# Nanobody substitutions at the surface of a MarR family regulator

The target is a MarR family winged helix-turn-helix transcriptional regulator from Demequina.

Target sequence: MDDVDRLDALARMLDRALTRAFESALADRSTTSAEFVMLSVLAAADGPLAWEAVEARLPVGYTPARATDAWNGLEAGGWAAEVDGRHVATDEGLEALEALHGEIERLHDHARDGISDEDYAVAVRVLRTMRDNVED

Starting nanobody, numbered sequentially along the chain, as is the target: QVKLQESGGGLVQPGGSLRLSCASSVPVSSLDGMGWYRQAPGKQRELVAGIKYNGRTKYADSVKGRFTISRDDAKNTVFLQMNSLTTEDTAVYYCNALAPIPGALLGYWGQGTQVTVSS

A model of the two together, with the target as the first chain:
Amino acid sequence: MDDVDRLDALARMLDRALTRAFESALADRSTTSAEFVMLSVLAAADGPLAWEAVEARLPVGYTPARATDAWNGLEAGGWAAEVDGRHVATDEGLEALEALHGEIERLHDHARDGISDEDYAVAVRVLRTMRDNVED
Amino acid sequence: QVKLQESGGGLVQPGGSLRLSCASSVPVSSLDGMGWYRQAPGKQRELVAGIKYNGRTKYADSVKGRFTISRDDAKNTVFLQMNSLTTEDTAVYYCNALAPIPGALLGYWGQGTQVTVSS
């Protein structure tokens, strides 16, 4: 049992596999990952958001162009709307988000197939600890 | 998705105490961390206190010894106990949570609760 199975290499390979599966599931519902993230931001708000508030809630690495493209896609699809400079998810958008969460849940359940809850919890704890150690 | 609801703000005299609550729509144990930020008029939003998934806490120097962050996993709630308040603590206080999503941690914010310290 040697360096070939090093955790960092396996974590990168797993991230790529999960990312592809997630993006494929979103595409089946005419959604990009940026649209999913923005819809999630809107759904989590306790009311309509000014654009600056939407941008401030996006993950690091979202350029203004990427944020604008995501908004345009959501609006064109009827999942988000702007009223008097305020941005909200529509009822259809909230319903779509719930369906997307269901697909993500199925993806994660499939990825966990054959893994005990105890082993999964240990893996999560290990990965969080390693991230914290190197980002400190 | 995560929704956060703050409560417990209000008007208080200097030297007084307040306890802020932030209820989460999801188990707080599933979040990477939660925290309290504040923003006074004309100033940038600043971290006040944070608590990570493993219970580790962090405080701004200006509040150490006076403020305590804690969480109650059974109630899906994070608290900020604020003692020995001064007028410099007057601000809108925001709850923040970091939740995992595919490929990222997404920060979620509450709408804020006003804390006013005045004689």
């Amino acid at each position: 049992m040697d360096d070939v199975d090093r955790l960092d290499a396996l974590a990168r390979m797993l991230d790529r596999a999960l990312t592809r599966a997630f993006e494929s599931a979103l595409a089946d519902r005419s959604t990009t990952s940026a649209e999913f993230v923005m819809l999630s931001v809107l759904a989590a708000a306790d009311g309509p958001l000014a654009w600056e508030a939407v941008e401030a809630r996006l993950p690091v690495g979202y350029t203004p162009a990427r944020a604008t493209d995501a908004w345009n896609g959501l609006e064109a699809g009827g999942w988000a709307a702007e009223v008097d400079g305020r941005h909200v998810a529509t009822d259809e958008g909230l319903e779509a988000l719930e369906a997307l969460h269901g697909e993500i849940e199925r993806l994660h359940d499939h990825a966990r197939d054959g893994i005990s809850d105890e082993d999964y919890a240990v893996a999560v704890r290990v990965l969080r600890t390693m991230r914290d150690n190197v980002e400190d | 998705q995560v929704k956060l609801q703050e409560s417990g703000g209000g008007l208080v005299q200097p030297g007084g105490s307040l306890r802020l609550s932030c209820a989460s729509s999801v188990p707080v144990s599933s979040l990477d961390g939660m925290g309290w930020y504040r923003q006074a008029p004309g100033k940038q939003r600043e971290l006040v206190a944070g608590i990570k998934y493993n219970g580790r806490t962090k405080y701004a120097d200006s509040v150490k010894g006076r403020f305590t962050i804690s969480r109650d996993d059974a109630k899906n709630t994070v608290f900020l106990q604020m003692n020995s308040l001064t007028t410099e603590d007057t601000a809108v206080y925001y709850c923040n949570a970091l939740a995992p999503i595919p490929g990222a941690l997404l920060g979620y914010w509450g709408q804020g609760t006003q804390v006013t310290v005045s004689s």

All structures and outcomes here are computed: a prediction, not an assay, decides how each candidate fares.

## CDR2 and the target's C-terminal helix

The first candidate combines K52R in CDR2 with A104M in CDR3. The binder's Lys52 forms a salt bridge with the target's Asp132 and lies near the like-charged Arg131, while binder Ala104 makes no steady contact. Incorporating the pair is predicted to boost affinity, and this candidate becomes the incumbent.

Arg52 remains near target Arg131 but pairs with Glu135, and Met104 packs on target Val37. Binder Asn54 gains a hydrogen bond to target Asp132, binder Tyr53 packs on target Arg131, and the binder's Gly103 backbone bonds to target Thr19. Arginine's reach and methionine's larger nonpolar surface could each help, but their effects are not separated.

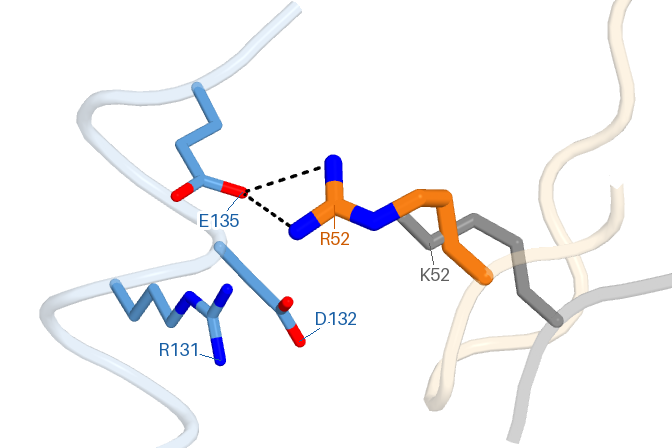
K52R beside target Arg131, Asp132 and Glu135, with the old side chain in gray, the new one in orange and the target's residues in blue. Throughout, dashed lines are the polar contacts of just the one model drawn; a bond that most other predictions lack is treated as absent in the text.

Next come Y53F and L106M. The binder's Tyr53 packs on target Arg131 and hydrogen-bonds to Asp132, and its Leu106, in CDR3, rests on target Pro59. For binding to the target, these substitutions are predicted to be very harmful, so the incumbent stays.

Phe53 only grazes target Arg128, Arg131 and Asp132. Met106 lies against target Val37, and binder Pro102 loses its packing on target Ile104. Phenylalanine lacks the hydroxyl that can anchor a ring to an aspartate, a plausible cost, although L106M may share the blame.

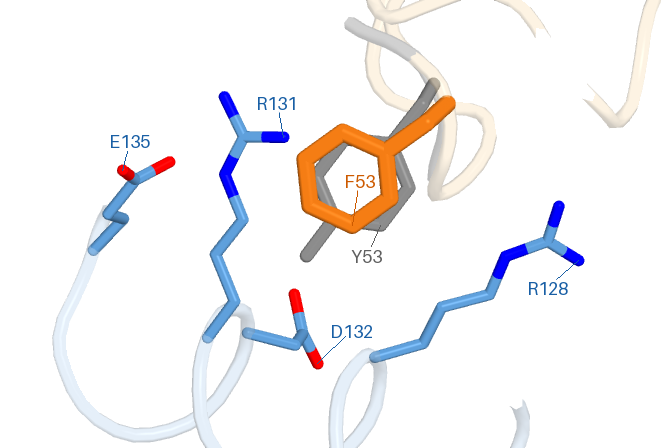
Y53F with target Arg128, Arg131, Asp132 and Glu135.

## CDR3 near the target's Thr19 and Phe36

I101T and G103S both alter CDR3, where the binder's Ile101 packs on target Phe36 and the Gly103 backbone bonds to target Thr19. Their predicted effect on binding is to weaken it greatly, and neither is kept.

The candidate cannot be placed reliably on the target, so there are no new contacts to interpret. Threonine offers an aromatic ring less nonpolar surface than isoleucine does, and serine restricts a backbone that glycine leaves free. Either might unsettle the loop.

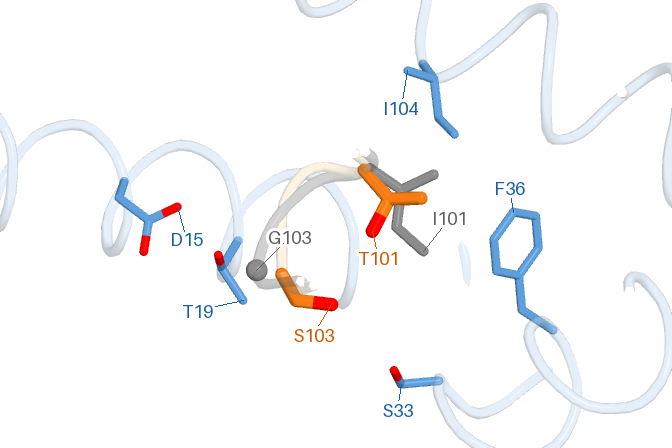
I101T and G103S, laid onto the incumbent's pose, with target Asp15, Thr19, Ser33, Phe36 and Ile104.

The following candidate pairs N54K with G103N. Binder Asn54 packs against and hydrogen-bonds to target Asp132, while binder Gly103 supplies the backbone bond to target Thr19. The resulting complex is predicted to be far looser than the incumbent's, and the candidate is dropped.

Its position on the target is also uncertain. Lysine might seem a natural partner for an aspartate, but it would add positive charge near the target's Arg128 and Arg131. The loss of glycine is an equally possible cause.

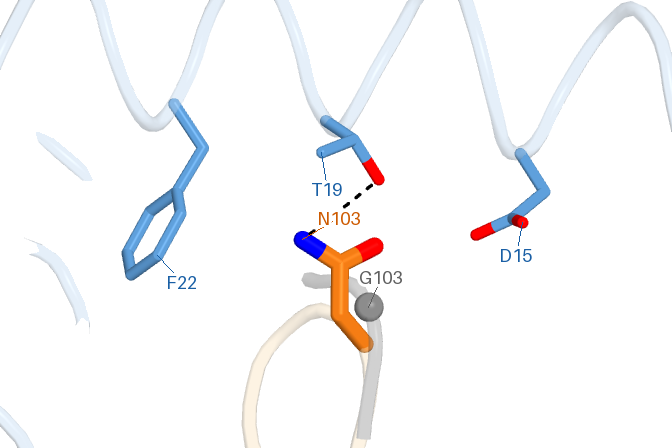
G103N with target Asp15, Thr19 and Phe22.

## Positions in and around the three loops

G33S in CDR1 and K58E in CDR2 replace binder residues that have no steady contact with the target. The predicted effect on the binder's hold is to tighten it, and both pass into a new incumbent.

Neither Ser33 nor Glu58 makes a steady contact either. Elsewhere, binder Gln1 gains a hydrogen bond to the backbone of target Ser40, and binder Leu106 packs on target Val37. The substituted residues' contacts do not explain the gain, which may come indirectly from loop shape or overall charge.

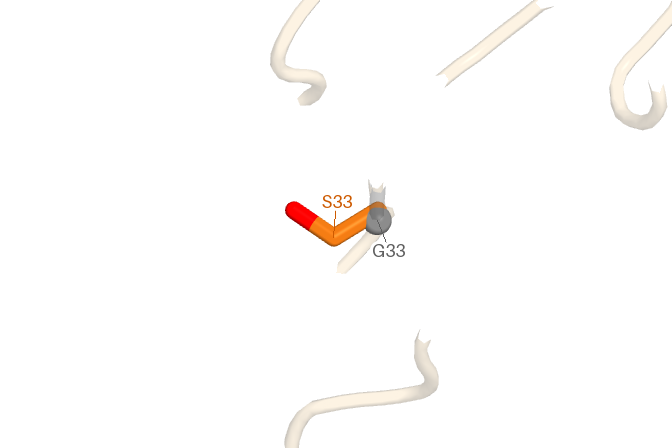
G33S, with no target residue close enough to be drawn.

G103A, made alone, adds just a methyl group where the binder's backbone meets target Thr19. As long as it is included, the binder is expected to underperform the incumbent, so glycine stays.

Ala103 packs on target Phe22, and its backbone bonds to His108 in place of Thr19. Binder Met104 also reaches target Phe22, but binder Gln1 loses target Ser40 and Leu97, and binder Tyr53 trades packing on target Arg131 for Asp132. Even a small side chain seems to reseat the loop, at a cost to distant contacts.

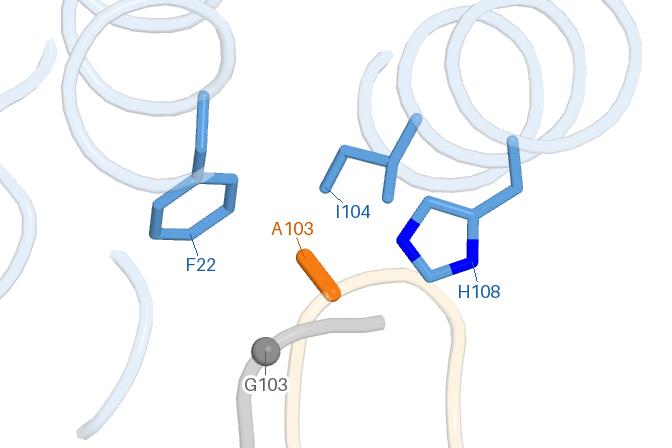
G103A with target Phe22, Ile104 and His108, the old binder laid onto the new pose.

D32E and R52K each conserve charge. The binder's Asp32, in CDR1, forms a salt bridge with target Arg131, and its Arg52 forms one with target Glu135. Incorporating both is predicted to reduce affinity, and the incumbent stands.

Glu32 pairs with target Arg128 as well as Arg131, but Lys52 finds no steady partner. The binder shifts, its Gln1 leaving target Ser40 and Leu97 and its Lys3 leaving target Ala44. Lysine did reach target Asp132 in the starting design, so the trouble may lie in this combination of side-chain lengths.

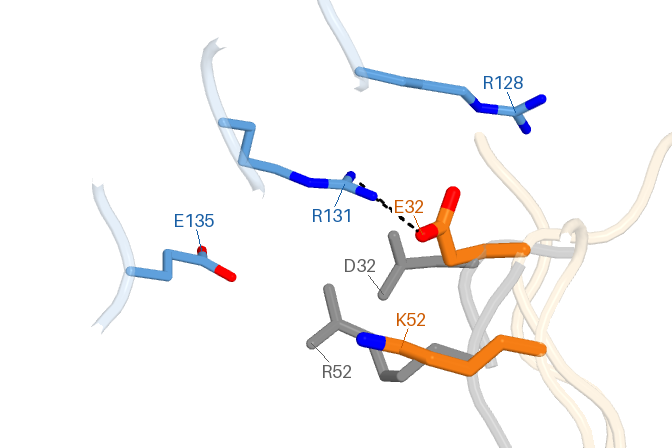
D32E and R52K with target Arg128, Arg131 and Glu135.

G103S now appears by itself, again replacing the binder glycine that bonds to target Thr19. For binding, it is predicted to be severely harmful, and it is discarded.

Ser103 merely brushes target Thr19 and Phe22. The binder's Gln1 and Lys3 lose the same contacts as in the previous candidate, and binder Arg45 comes near the like-charged target Arg57. Serine apparently gives up the backbone bond without useful packing in return. It could account for the earlier result with I101T, leaving threonine's own effect unknown.

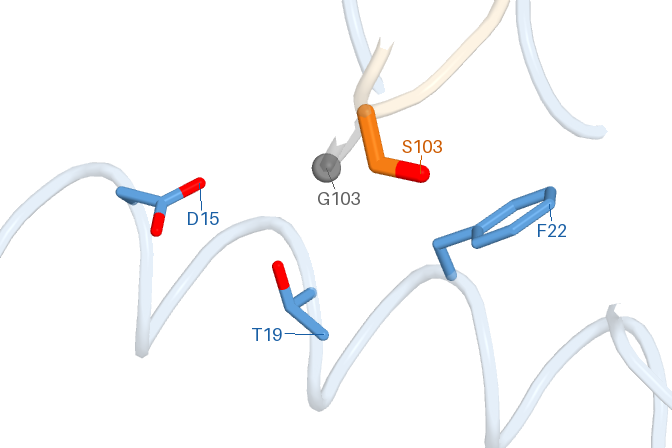
G103S with target Asp15, Thr19 and Phe22.

## The CDR3 tip and the side chains of CDR2

The next candidate carries R56N and P102Q. Binder Arg56 hydrogen-bonds to the backbone of target Glu135 and forms a salt bridge with Asp136. Binder Pro102 sits among the target's Leu18, Phe22 and Ile104. What the pair does to predicted binding is weaken it, so the incumbent is retained.

Asn56 has no steady contact, while Gln102 keeps target Phe22 and bonds to target Ser33. In the shifted pose, binder Arg52 exchanges target Glu135 for Asp132. New hydrogen bonds form, but they seem not to repay the loss of arginine's reach and proline's nonpolar fit.

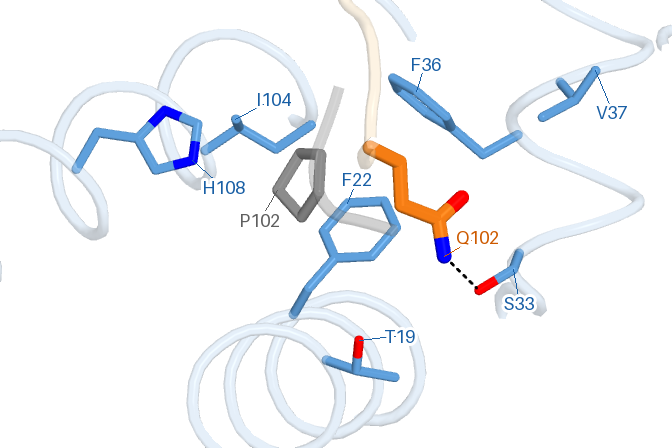
P102Q with target Thr19, Phe22, Ser33, Phe36, Val37, Ile104 and His108.

R52Y and P102L replace the binder arginine paired with target Glu135 and the proline nestled against target Leu18, Phe22 and Ile104. This complex is modelled as much looser than the incumbent's, and neither substitution survives.

No dependable binding pose emerges. Tyrosine cannot form the salt bridge, and leucine, though hydrophobic, lacks the ring with which proline constrains a backbone. Which loss matters more is unresolved.

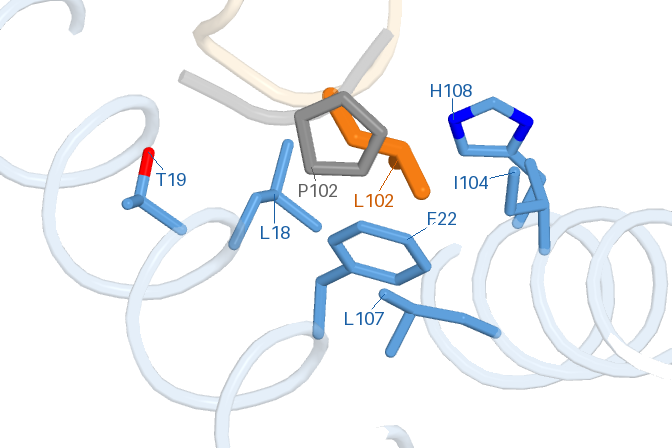
P102L with target Leu18, Thr19, Phe22, Ile104, Leu107 and His108.

G103L puts a large nonpolar side chain at the binder position that bonds to target Thr19. The computed effect on the binder's hold is to loosen it, and Gly103 remains.

Leu103 packs on target Phe22, Ser33 and Val37, but the Thr19 bond disappears and the binder moves. Despite new salt bridges to target Asp46 and Asp132, the binder's Gln1 and Lys3 lose contacts. Since serine fares worse than leucine, size alone is not the explanation. Glycine probably permits a particular backbone shape, whose loss nonpolar packing only partly offsets.

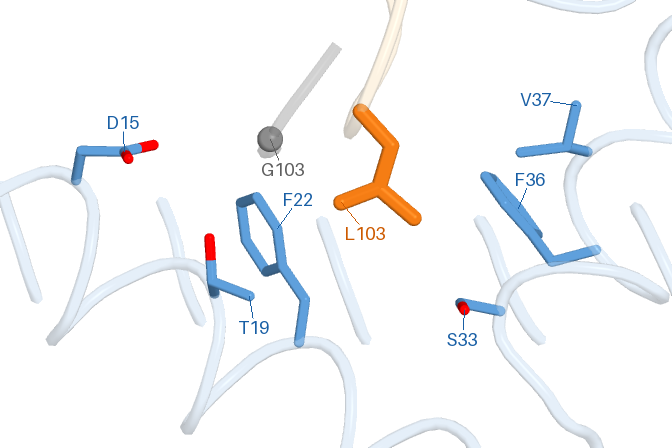
G103L with target Asp15, Thr19, Phe22, Ser33, Phe36 and Val37.

I101L and P102A keep the loop tip nonpolar. Binder Ile101 packs on target Phe36 and Ile104, and binder Pro102 on target Leu18, Phe22 and Ile104. With both substitutions, the binder is expected to fall far behind the incumbent, and they are set aside.

Leu101 keeps isoleucine's partners, whereas Ala102 retains only target Phe22. The neighboring Gly103 loses its bond to target Thr19. This points toward proline as both a space filler and a brace for the loop, though it does not clear I101L.

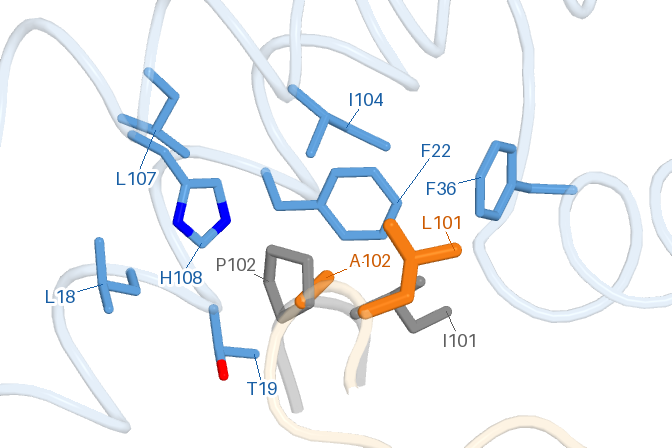
I101L and P102A with target Leu18, Thr19, Phe22, Phe36, Ile104, Leu107 and His108.

Y53K and R56H both fall in CDR2. Binder Tyr53 lies on target Arg128 and Arg131 and bonds to Asp132, while binder Arg56 engages target Glu135 and Asp136. Incorporating them is predicted to reduce affinity sharply, leaving the incumbent in place.

The candidate has no trustworthy pose. Lysine would bring positive charge against the target's arginines, and histidine, shorter than arginine and mostly neutral, is probably a poor partner for the acidic C-terminus.

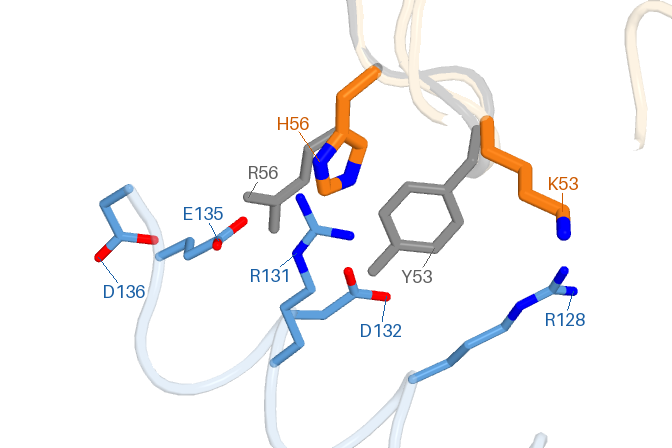
Y53K and R56H, laid onto the incumbent's pose, with target Arg128, Arg131, Asp132, Glu135 and Asp136.

Y53L and L106N replace that same binder tyrosine and the leucine that packs on target Val37. For binding, the combination is predicted to be highly damaging, and it is not carried forward.

Again the binder's placement is uncertain. Leu53 has neither a flat ring nor a hydroxyl, and Asn106 would offer a polar amide to a nonpolar neighbor. Every replacement of Tyr53 so far accompanies a large loss, although each comes with a second substitution.

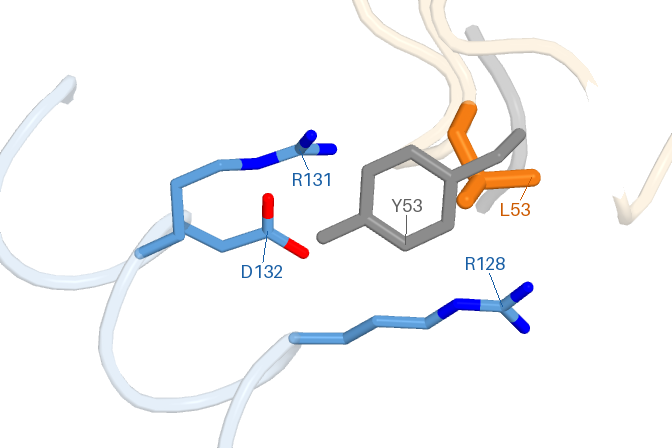
Y53L with target Arg128, Arg131 and Asp132.

## The flank of CDR3 and the backbone contacts

G107P replaces a binder glycine in CDR3 that only skims target Arg57. Its predicted effect on binding is to strengthen it, and this candidate becomes the incumbent.

Pro107 packs on target Pro59, while binder Gln1 gives up its packing on target Leu97. The ring probably helps by adding nonpolar contact and stiffening the loop. Unlike Gly103, this glycine appears to be dispensable.

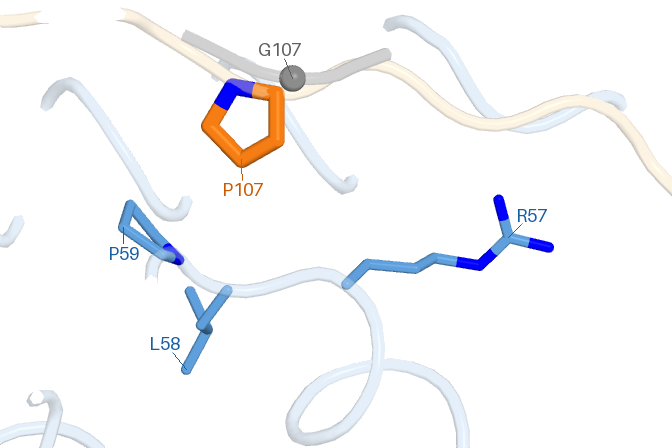
G107P with target Arg57, Leu58 and Pro59.

R56Q and G103A are then made on the Pro107 background. Binder Arg56 bonds to the backbone of target Glu135, and the binder's Gly103 backbone bonds to target Thr19. The complex is predicted to be looser than the incumbent's, so both are rejected.

Gln56 makes no steady contact, and Ala103 packs on target Thr19 without the hydrogen bond. Binder Ile101 and Pro102 both lose target Ile104. This fits the earlier cost of G103A alone, so the share due to R56Q is unclear.

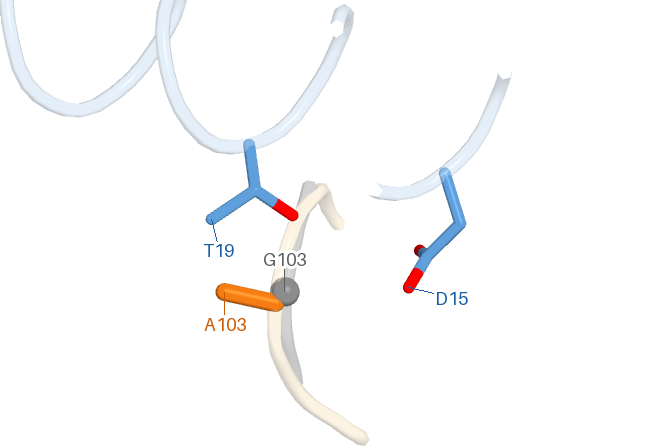
G103A with target Asp15 and Thr19.

## What this target asks of a binder

The best design carries G33S, K52R, K58E, A104M and G107P. It is predicted to bind far better than the starting nanobody, and its interface is modelled with confidence.

Final sequence: QVKLQESGGGLVQPGGSLRLSCASSVPVSSLDSMGWYRQAPGKQRELVAGIRYNGRTEYADSVKGRFTISRDDAKNTVFLQMNSLTTEDTAVYYCNALAPIPGMLLPYWGQGTQVTVSS

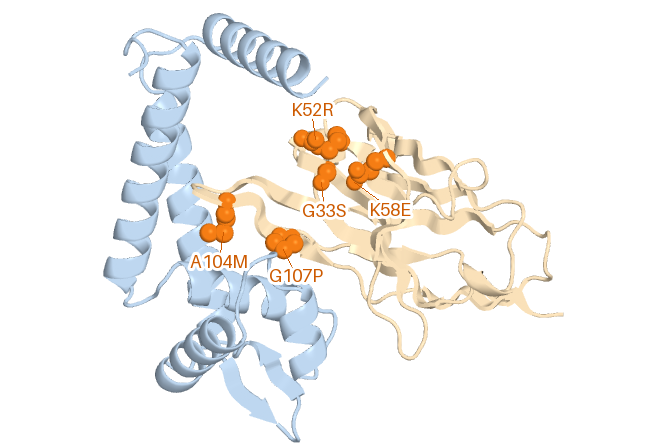
The whole final complex, with the target in pale blue, the binder in pale orange and the side chains that differ from the start as orange spheres.

The predictions favor a nonpolar, precisely shaped CDR3. Binder Ile101 and Pro102 fit against the target's Leu18, Phe22, Phe36 and Ile104, and Gly103 offers its backbone to target Thr19. Binder Met104 and Leu106 cover target Val37, and Pro107 meets target Pro59. The clearest evidence, from single substitutions, supports glycine at 103 and proline at 107.

Against the target's charged C-terminal end, the favored binder has an acidic Asp32 for target Arg131 and long, basic Arg52 and Arg56 for target Glu135. Its Tyr53 lays a ring on the target's arginines and, with Asn54, hydrogen-bonds to target Asp132. These preferences rest on paired substitutions and are less certain individually, as is the benefit of binder Ser33 and Glu58. Around the edge, the binder's Gln1, Lys3, Tyr108, Trp109 and Gln111 add contacts that no candidate tests directly.

The predictions argue against a side chain at binder position 103, and more tentatively against replacing Pro102 or Tyr53 or shortening the CDR2 arginines. They also disfavor local gains that move the whole binder, since extra packing or a new salt bridge repeatedly fails to make up for contacts lost elsewhere.